Scientist: How does a small helical binder hold on to a surface where acidic side chains, arginines and tryptophans lie side by side? That is the problem posed by this site on a bacterial XRE family transcriptional regulator.

The target sequence is: MPTSKRPASDARKVFGIRLREARWERDLTLEDVAEKADMNWSYIAQVERGERNVSIDNLAALADAVDMALPDLLQPLPAGTDDQKTQAVSKKKKQTNG

The starting minibinder, of 76 residues, is: PSEEERKERWRRFKEKYKERMREARENGNKKEIRYIHEISDILHEASAPQREKLLEIVERNEDPEEILKLIEKELQ

Predicted starting complex, target first:
Amino acid sequence: MPTSKRPASDARKVFGIRLREARWERDLTLEDVAEKADMNWSYIAQVERGERNVSIDNLAALADAVDMALPDLLQPLPAGTDDQKTQAVSKKKKQTNG
Amino acid sequence: PSEEERKERWRRFKEKYKERMREARENGNKKEIRYIHEISDILHEASAPQREKLLEIVERNEDPEEILKLIEKELQ
């Protein structure tokens, strides 16, 4: 596996956000997508957070697993959407209710 | 708890949260839909020991927004 130490690119963030949105819209768990894509669910979670350098073959497999065309998962996000910054454990923006 | 009891507890959570999601969508409750997804993702990512602690929180509370708050506090 090549180094995953590089900072997340805009493409990683865009794909991760859109993948998660597509998965949630279909009420799929990480395990559901993992089974369909023949991947580890922990890897998919990292992809959704923009933390992985994902091969084009893996991008295609993930798109297929959520029944989306790969280009649709790479469409630029609307302005103001980039506040998710790898929210590894369910933070909303900068606010927690705890 | 035995391994069989942990598997059954996990299965019950998954079944219950599928039903909760279906109800939230029927009611058009977008905030609840999002909370349910966040809770489910957190529990799927958790290690086995941590998942047991989080399931106690899920089982003792009913409101997904409150559950998420308690889970986030536990993970701090």
């Amino acid at each position: 596996m090549p180094t995953s130490k590089r900072p997340a690119s805009d493409a990683r963030k865009v794909f991760g956000i859109r993948l998660r949105e597509a998965r949630w819209e279909r009420d799929l768990t990480l395990e559901d997508v993992a089974e369909k894509a023949d991947m580890n669910w922990s890897y998919i979670a990292q992809v959704e957070r923009g933390e992985r350098n994902v091969s084009i073959d893996n991008l295609a497999a993930l798109a297929d697993a959520v029944d989306m065309a790969l280009p649709d998962l790479l469409q630029p996000l609307p302005a103001g959407t980039d506040d998710q910054k790898t929210q590894a454990v369910s933070k909303k923006k900068k606010q927690t209710n705890g | 708890p035995s391994e069989e009891e942990r598997k059954e507890r996990w299965r019950r959570f998954k079944e219950k949260y599928k039903e909760r999601m279906r109800e939230a969508r029927e009611n058009g409750n977008k905030k609840e839909i999002r909370y349910i997804h966040e809770i489910s993702d957190i529990l799927h990512e958790a290690s086995a020991p941590q998942r047991e602690k989080l399931l106690e929180i899920v089982e003792r509370n009913e409101d997904p927004e409150e559950i998420l708050k308690l889970i986030e506090k536990e993970l701090q």

Colleague: However plausible they seem, all the structures and binding effects here are computed, not measured. At the start, the binder's helix 1 sets Met21 and Arg25 against target Asp27. On helix 2, Arg34, His37, Glu38 and Asp41 gather around target Trp24, His44 rests on target Thr29 and Glu31, and Glu45 pairs with target Arg49. I'll mark target residues as such; the rest are the binder's. Each mutant is compared with the parent sequence, the best design up to that point.

Scientist: Is this binder improved by Arg25→Thr, Leu68→Ala and Leu75→Tyr?

Colleague: It appears not; predicted binding worsens. Arg25 forms a salt bridge with target Asp27 and a hydrogen bond to the backbone of target Trp24, while the helix 4 leucines make no lasting target contact. The mutant cannot be placed reliably. Threonine lacks arginine's reach and charge, but any of these changes could be responsible.

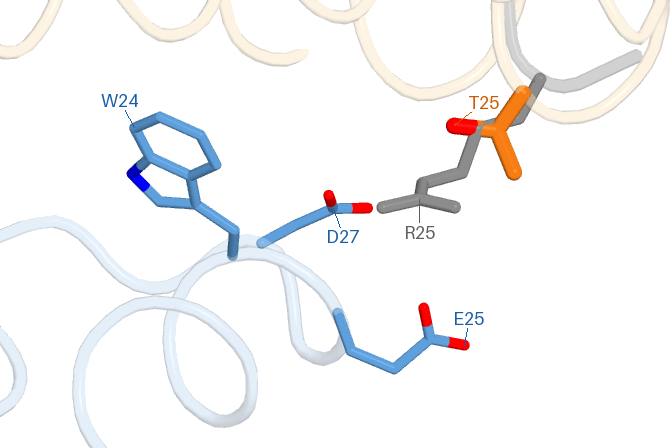
Arg25→Thr is overlaid on the parent pose near target Trp24, Glu25 and Asp27, with the old side chain gray, the new one orange and target residues blue. In every panel, a dashed line is a polar contact in that particular model; some don't hold up in repeat predictions, and the text doesn't count them.

Scientist: Any binding benefit from Arg25→Tyr, His44→Asn and Glu45→Gln?

Colleague: None; the set is a predicted liability. No clear binding mode emerges. It removes the charges that pair with target Asp27 and Arg49, plus the ring lying on target Thr29 and Glu31, and those losses can't be separated.

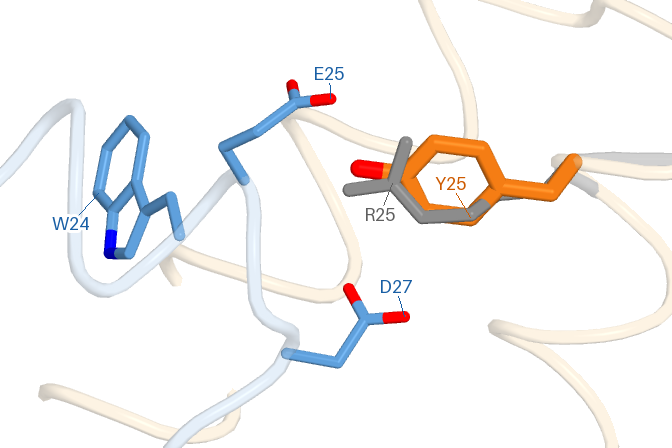
Arg25→Tyr is overlaid on the parent pose beside target Trp24, Glu25 and Asp27.

Scientist: Is His37→Gln better, worse or a tie?

Colleague: About a tie, as modelled. Histidine lies against target Trp24 and hydrogen-bonds to its backbone. With glutamine the binder sits differently, and the side chain only grazes target Trp24 and Gln84. The contacts don't explain the tie, and the parent sequence stays.

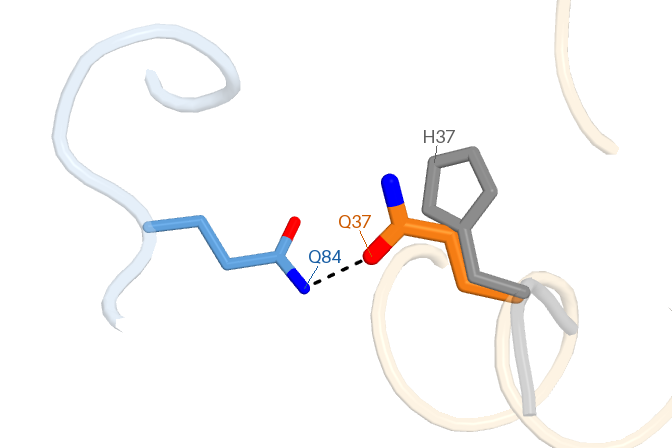
His37→Gln is shown near target Gln84, with the old binder overlaid on the new pose.

Scientist: What comes of Ile33→Arg with Glu38→Gln?

Colleague: Improvement, by prediction. On helix 2, Ile33 has no steady partner, whereas arginine forms a salt bridge with target Asp27 and hydrogen-bonds to the backbone of target Glu25. Gln38 stays against target Trp24 and adds a hydrogen bond to the backbone of target Gln87. The binder shifts, bringing Ile42 onto target Ala88 and Val89. Either change may supply the gain, and both carry forward.

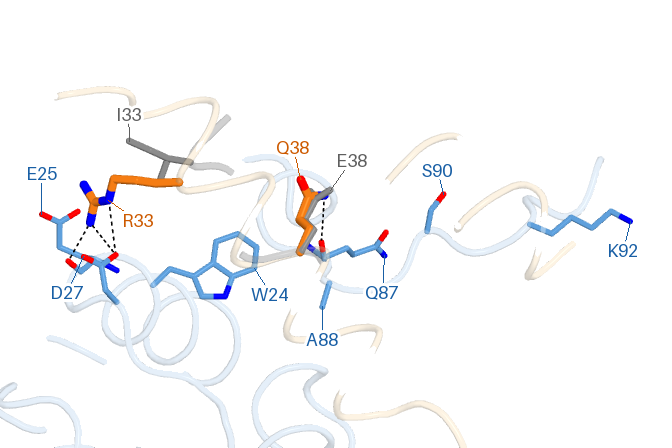
Ile33→Arg and Glu38→Gln are shown with target residues including Trp24, Glu25, Asp27 and Gln87.

Scientist: What's the likely effect of His37→Gln, Ser40→Thr and His44→Tyr together?

Colleague: Likely a gain in binding. Tyr44 extends histidine's contact with target Glu31 to target Thr29 and Trp41, and hydrogen-bonds to that glutamate. A larger ring with a hydroxyl plausibly suits this partly aromatic, partly polar patch. Thr40 reaches target Thr29, which serine does not. Gln37 remains on target Trp24 but trades histidine's hydrogen bonds for one to the backbone of target Leu28. Contacts with target Gln87 and Ala88 lapse. The earlier tie hints that Gln37 isn't the sole cause, though the background differs. All three changes are kept.

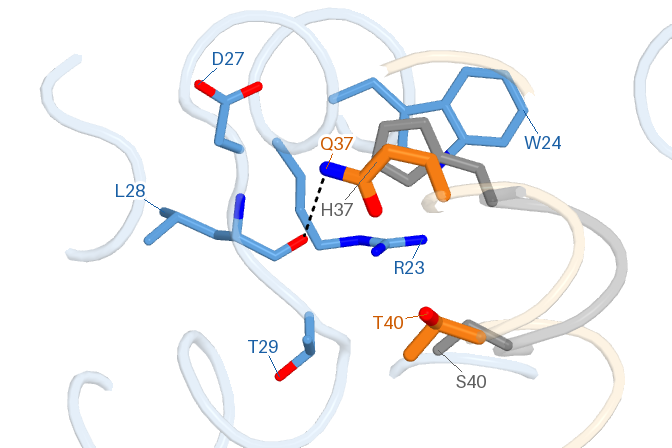
His37→Gln and Ser40→Thr are shown with target Arg23, Trp24, Asp27, Leu28 and Thr29.

Scientist: Tell me plainly whether Arg33→Glu helps or harms binding.

Colleague: It harms predicted binding badly. Arginine's links to target Asp27 and the backbone of target Glu25 give way to an uncertain placement. An acid here probably repels that acidic patch.

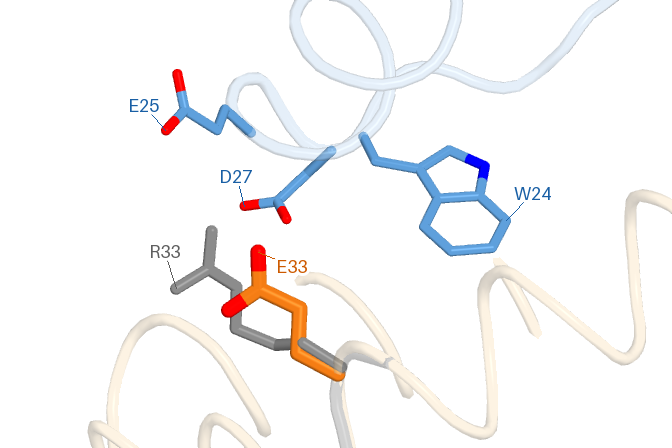
Arg33→Glu is overlaid on the parent pose near target Trp24, Glu25 and Asp27.

Scientist: Is the binder improved by Arg25→Tyr alone?

Colleague: It appears not; computed binding is far worse. Arg25 lies along target Asp27 and pairs with its charge, and the mutant finds no dependable fit. Both replacements tried here are neutral, which suggests the positive charge matters.

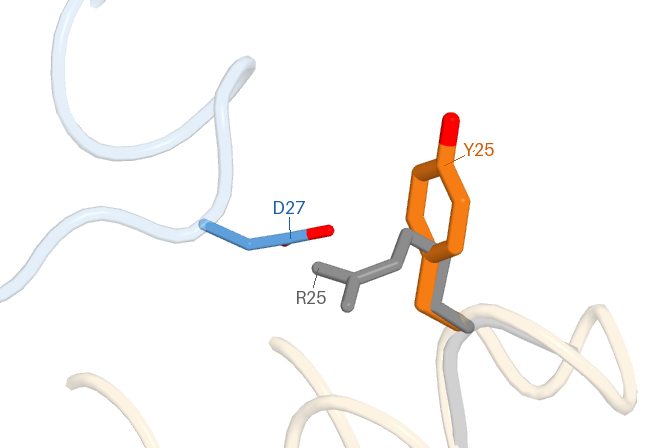
Arg25→Tyr is overlaid on the parent pose beside target Asp27.

Scientist: Any benefit from Lys18→Gln?

Colleague: None; it's a large predicted liability. Lys18, on helix 1, forms a salt bridge with target Asp32. Glutamine can hydrogen-bond but offers no countercharge, which may be why the model no longer settles on a complex.

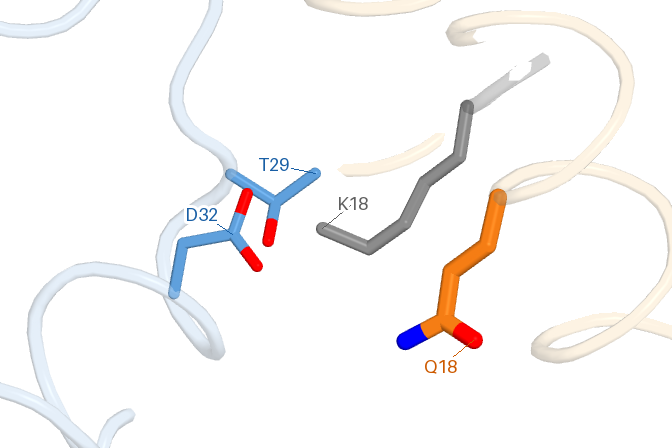
Lys18→Gln is shown with target Thr29 and Asp32.

Scientist: Would you tag Asp41→Arg as better, worse or a tie?

Colleague: Worse, by a wide computed margin. Asp41 sits near a like charge, target Glu48, but it also pairs with target Arg23 and hydrogen-bonds to target Trp24. Arginine leaves the binding mode unresolved. Its bulk and positive charge beside target Arg23 probably outweigh any relief from repulsion.

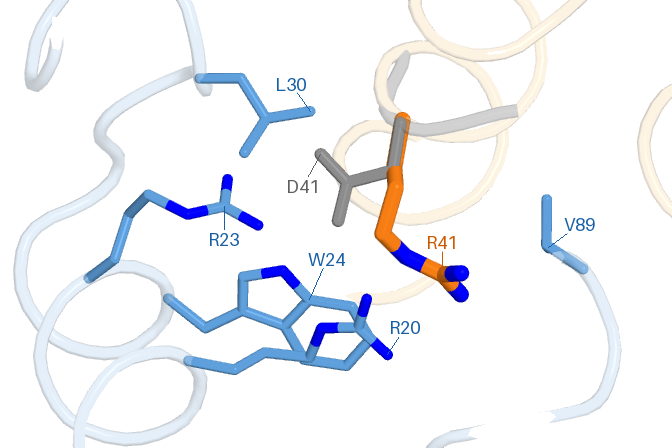
Asp41→Arg is overlaid on the parent pose among target Arg20, Arg23, Trp24 and Leu30.

Scientist: Give me a verdict on Arg34→Asn with Glu45→Ile.

Colleague: Decline, and a steep one is predicted. In the parent sequence, Arg34 leans on target Trp24, while Glu45 bridges target Arg20 and Arg49 and touches target Ala45. The mutant has no trustworthy placement. Asparagine is shorter and isoleucine cannot pair with arginines, so either could be at fault.

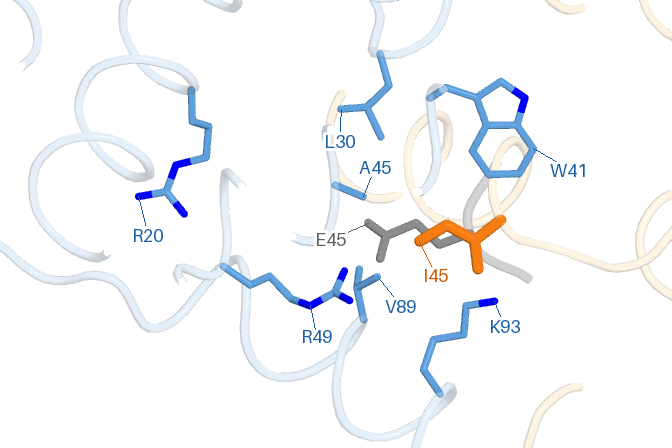
Glu45→Ile is shown with target residues including Arg20, Trp41, Ala45 and Arg49.

Scientist: What's the likely effect of Gln38→Asp, Ile42→Leu and Gln50→Arg?

Colleague: Likely a large loss in binding. Gln38 touches target Trp24, Ile42 touches target Val89, and Gln50, on helix 3, has no regular partner. No convincing complex forms in the model. Altered packing or charge might account for that, but no single change is isolated.

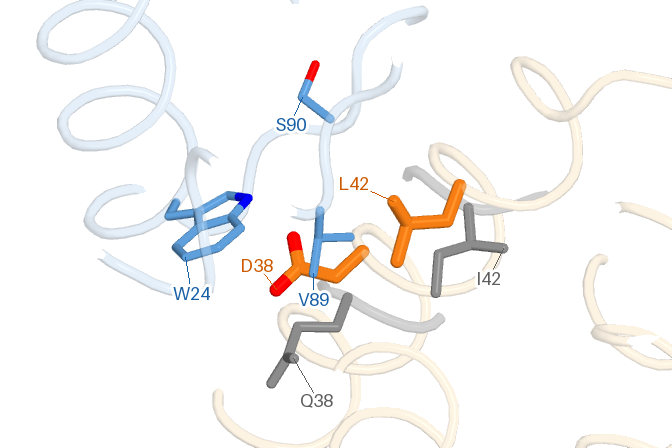
Gln38→Asp and Ile42→Leu are shown with target Trp24, Val89 and Ser90.

Scientist: Does Glu45→Phe with Arg51→Ile help or harm?

Colleague: It's expected to harm binding severely. Where the mutant sits is unclear. Phenylalanine cannot replace the salt bridges to target Arg20 and Arg49, whereas Arg51, on helix 3, merely brushes target Trp41. That makes position 45 the likelier cause, without proving it.

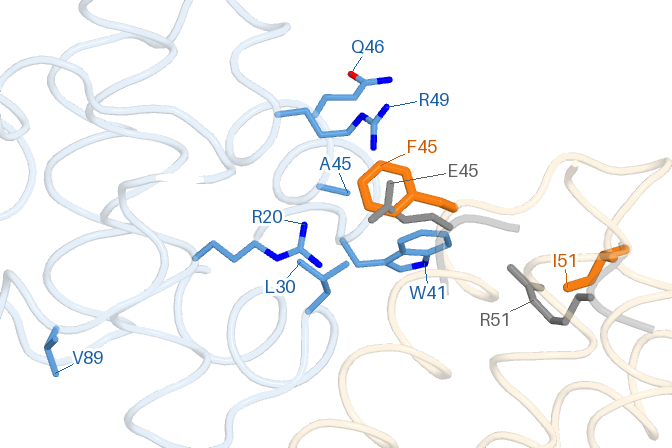
Glu45→Phe and Arg51→Ile are shown with target residues including Arg20, Trp41, Ala45 and Arg49.

Scientist: Does Met21→Tyr improve the binder?

Colleague: It appears not; modelled binding falls sharply. Methionine fits against target Asp27, but with tyrosine no reliable arrangement emerges. A broad, rigid ring may be too much for that space.

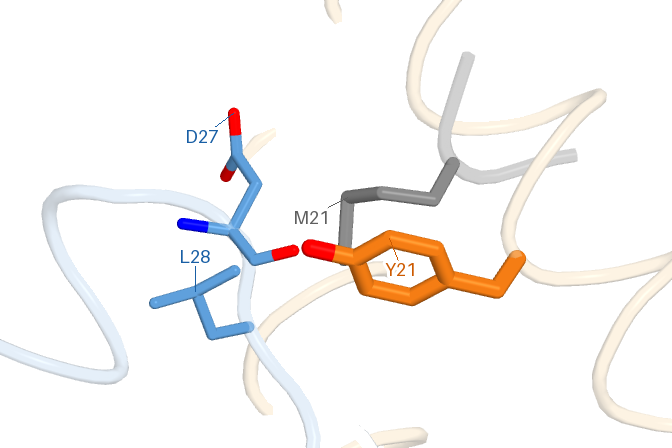
Met21→Tyr is shown beside target Asp27 and Leu28.

Scientist: Any benefit from Arg33→Gly, Asp41→Gly and Glu45→Gln?

Colleague: None; they're a major liability in the prediction. The charges that pair with target Asp27, Arg23, Arg20 and Arg49 all go, and the mutant cannot be positioned with confidence. The glycines may also loosen helix 2.

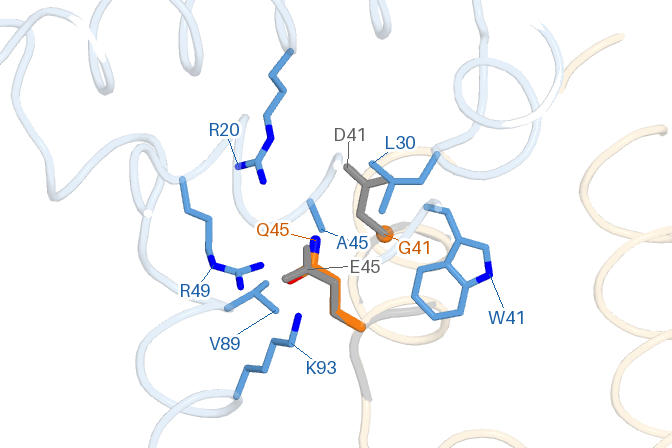
Glu45→Gln and Asp41→Gly are overlaid on the parent pose near target Arg20, Leu30, Trp41 and Arg49.

Scientist: Better, worse or a tie for Trp10→Phe?

Colleague: Better, as computed. Neither ring at this helix 1 position keeps contact with the target, so the interface doesn't explain it. Packing within the binder is one possibility. Phe10 joins the parent sequence.

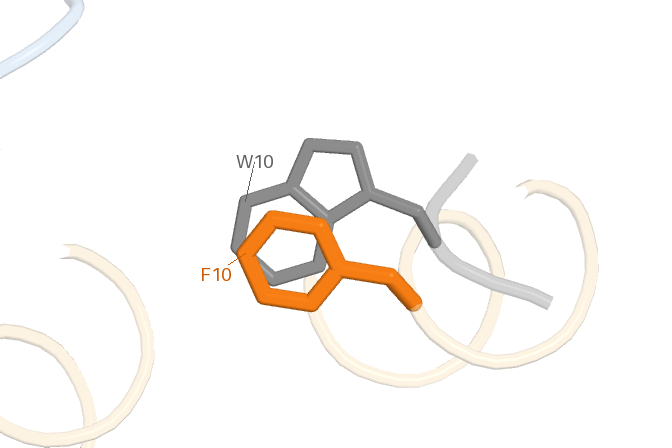
Trp10→Phe is shown with no target residue close enough to draw.

Scientist: Describe the consequence of Arg34→Ile.

Colleague: Decline, predicted to be large. Arginine lies against target Trp24, whereas isoleucine meets target Asp27 and Leu28 in a different binding arrangement. Together with the asparagine mutant, this suggests that a long, positive side chain suits the tryptophan's ring.

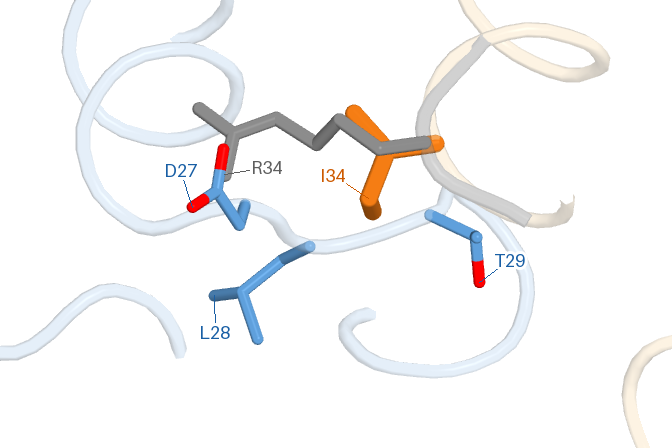
Arg34→Ile is shown near target Asp27, Leu28 and Thr29, with the old binder overlaid on the new pose.

Scientist: What's the likely effect of Glu15→Ile?

Colleague: Likely a gain in binding. This helix 1 position has no steady target contact before or after, so the cause is unclear. Removing a negative charge might ease the approach to the target's acidic residues. The change is kept.

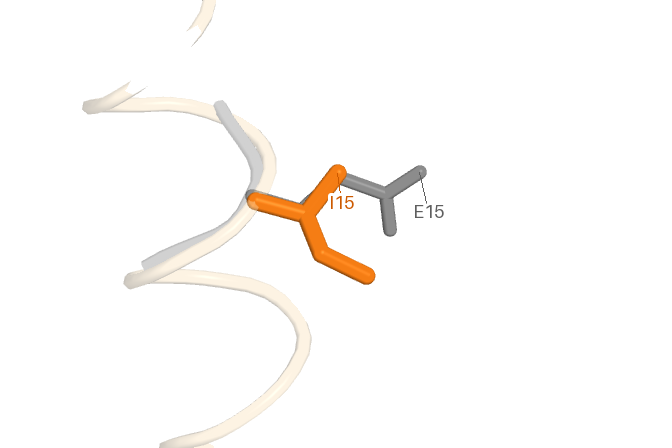
Glu15→Ile is shown with no target residue near enough to include.

Scientist: Plainly, does Met21→Ile with Leu75→Ala help or harm?

Colleague: It helps, according to the model. Ile21 preserves the contact with target Asp27, perhaps because it is more compact than tyrosine, and position 75 still has no steady partner. As the binder shifts, Arg33 gains a hydrogen bond to the backbone of target Trp24 and Arg34 gains a salt bridge with target Glu25, while Thr40 leaves target Thr29. The credit can't be divided, and both changes carry forward.

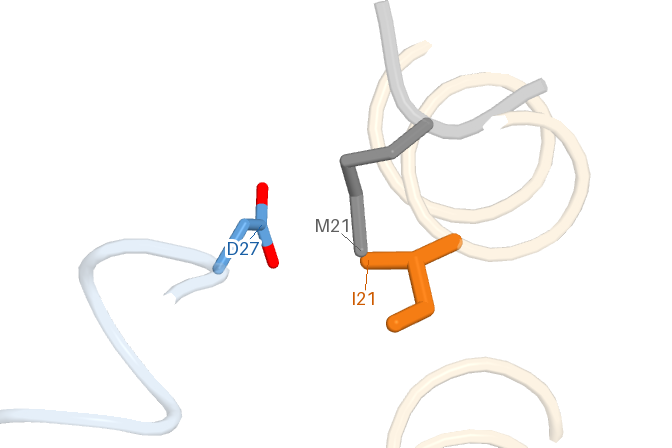
Met21→Ile is shown beside target Asp27.

Scientist: Which design is best overall?

Colleague: That last mutant, which has a confidently modelled interface and far better predicted binding than the start. It carries Trp10→Phe, Glu15→Ile, Met21→Ile, Ile33→Arg, His37→Gln, Glu38→Gln, Ser40→Thr, His44→Tyr and Leu75→Ala.

Its sequence is: PSEEERKERFRRFKIKYKERIREARENGNKKERRYIQQITDILYEASAPQREKLLEIVERNEDPEEILKLIEKEAQ

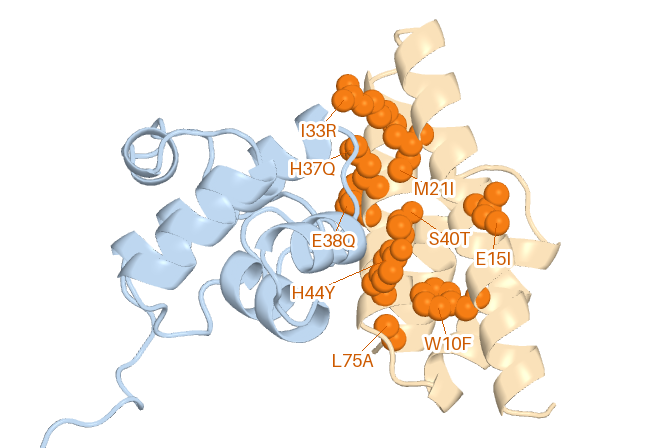
The whole final complex shows the target in pale blue and the binder in pale orange, with side chains that differ from the start as orange spheres.

Scientist: So what does this target want from a binder?

Colleague: The predictions favor matching charge patch by patch. Positive side chains face the acids: Lys14 meets target Glu31, Lys18 meets target Asp32, and Arg25 and Arg33 share target Asp27. Acids face the arginines, with Asp41 at target Arg23 and Glu45 at target Arg49.

They also favor enclosing target Trp24 with the long polar side chains of Arg34, Gln37 and Gln38, laying Tyr44 across target Thr29, Glu31 and Trp41, and keeping a nonaromatic hydrophobic residue at 21. The gains involving those glutamines, Tyr44 and Ile21 come only from combined changes, so their individual worth is less certain.

They disfavor neutral replacements at 18 or 25, reversed charges at 33 or 41, a bulky ring at 21 and a short branched residue at 34. Giving up the acid at 45 also looks best avoided, though that evidence comes only from combinations.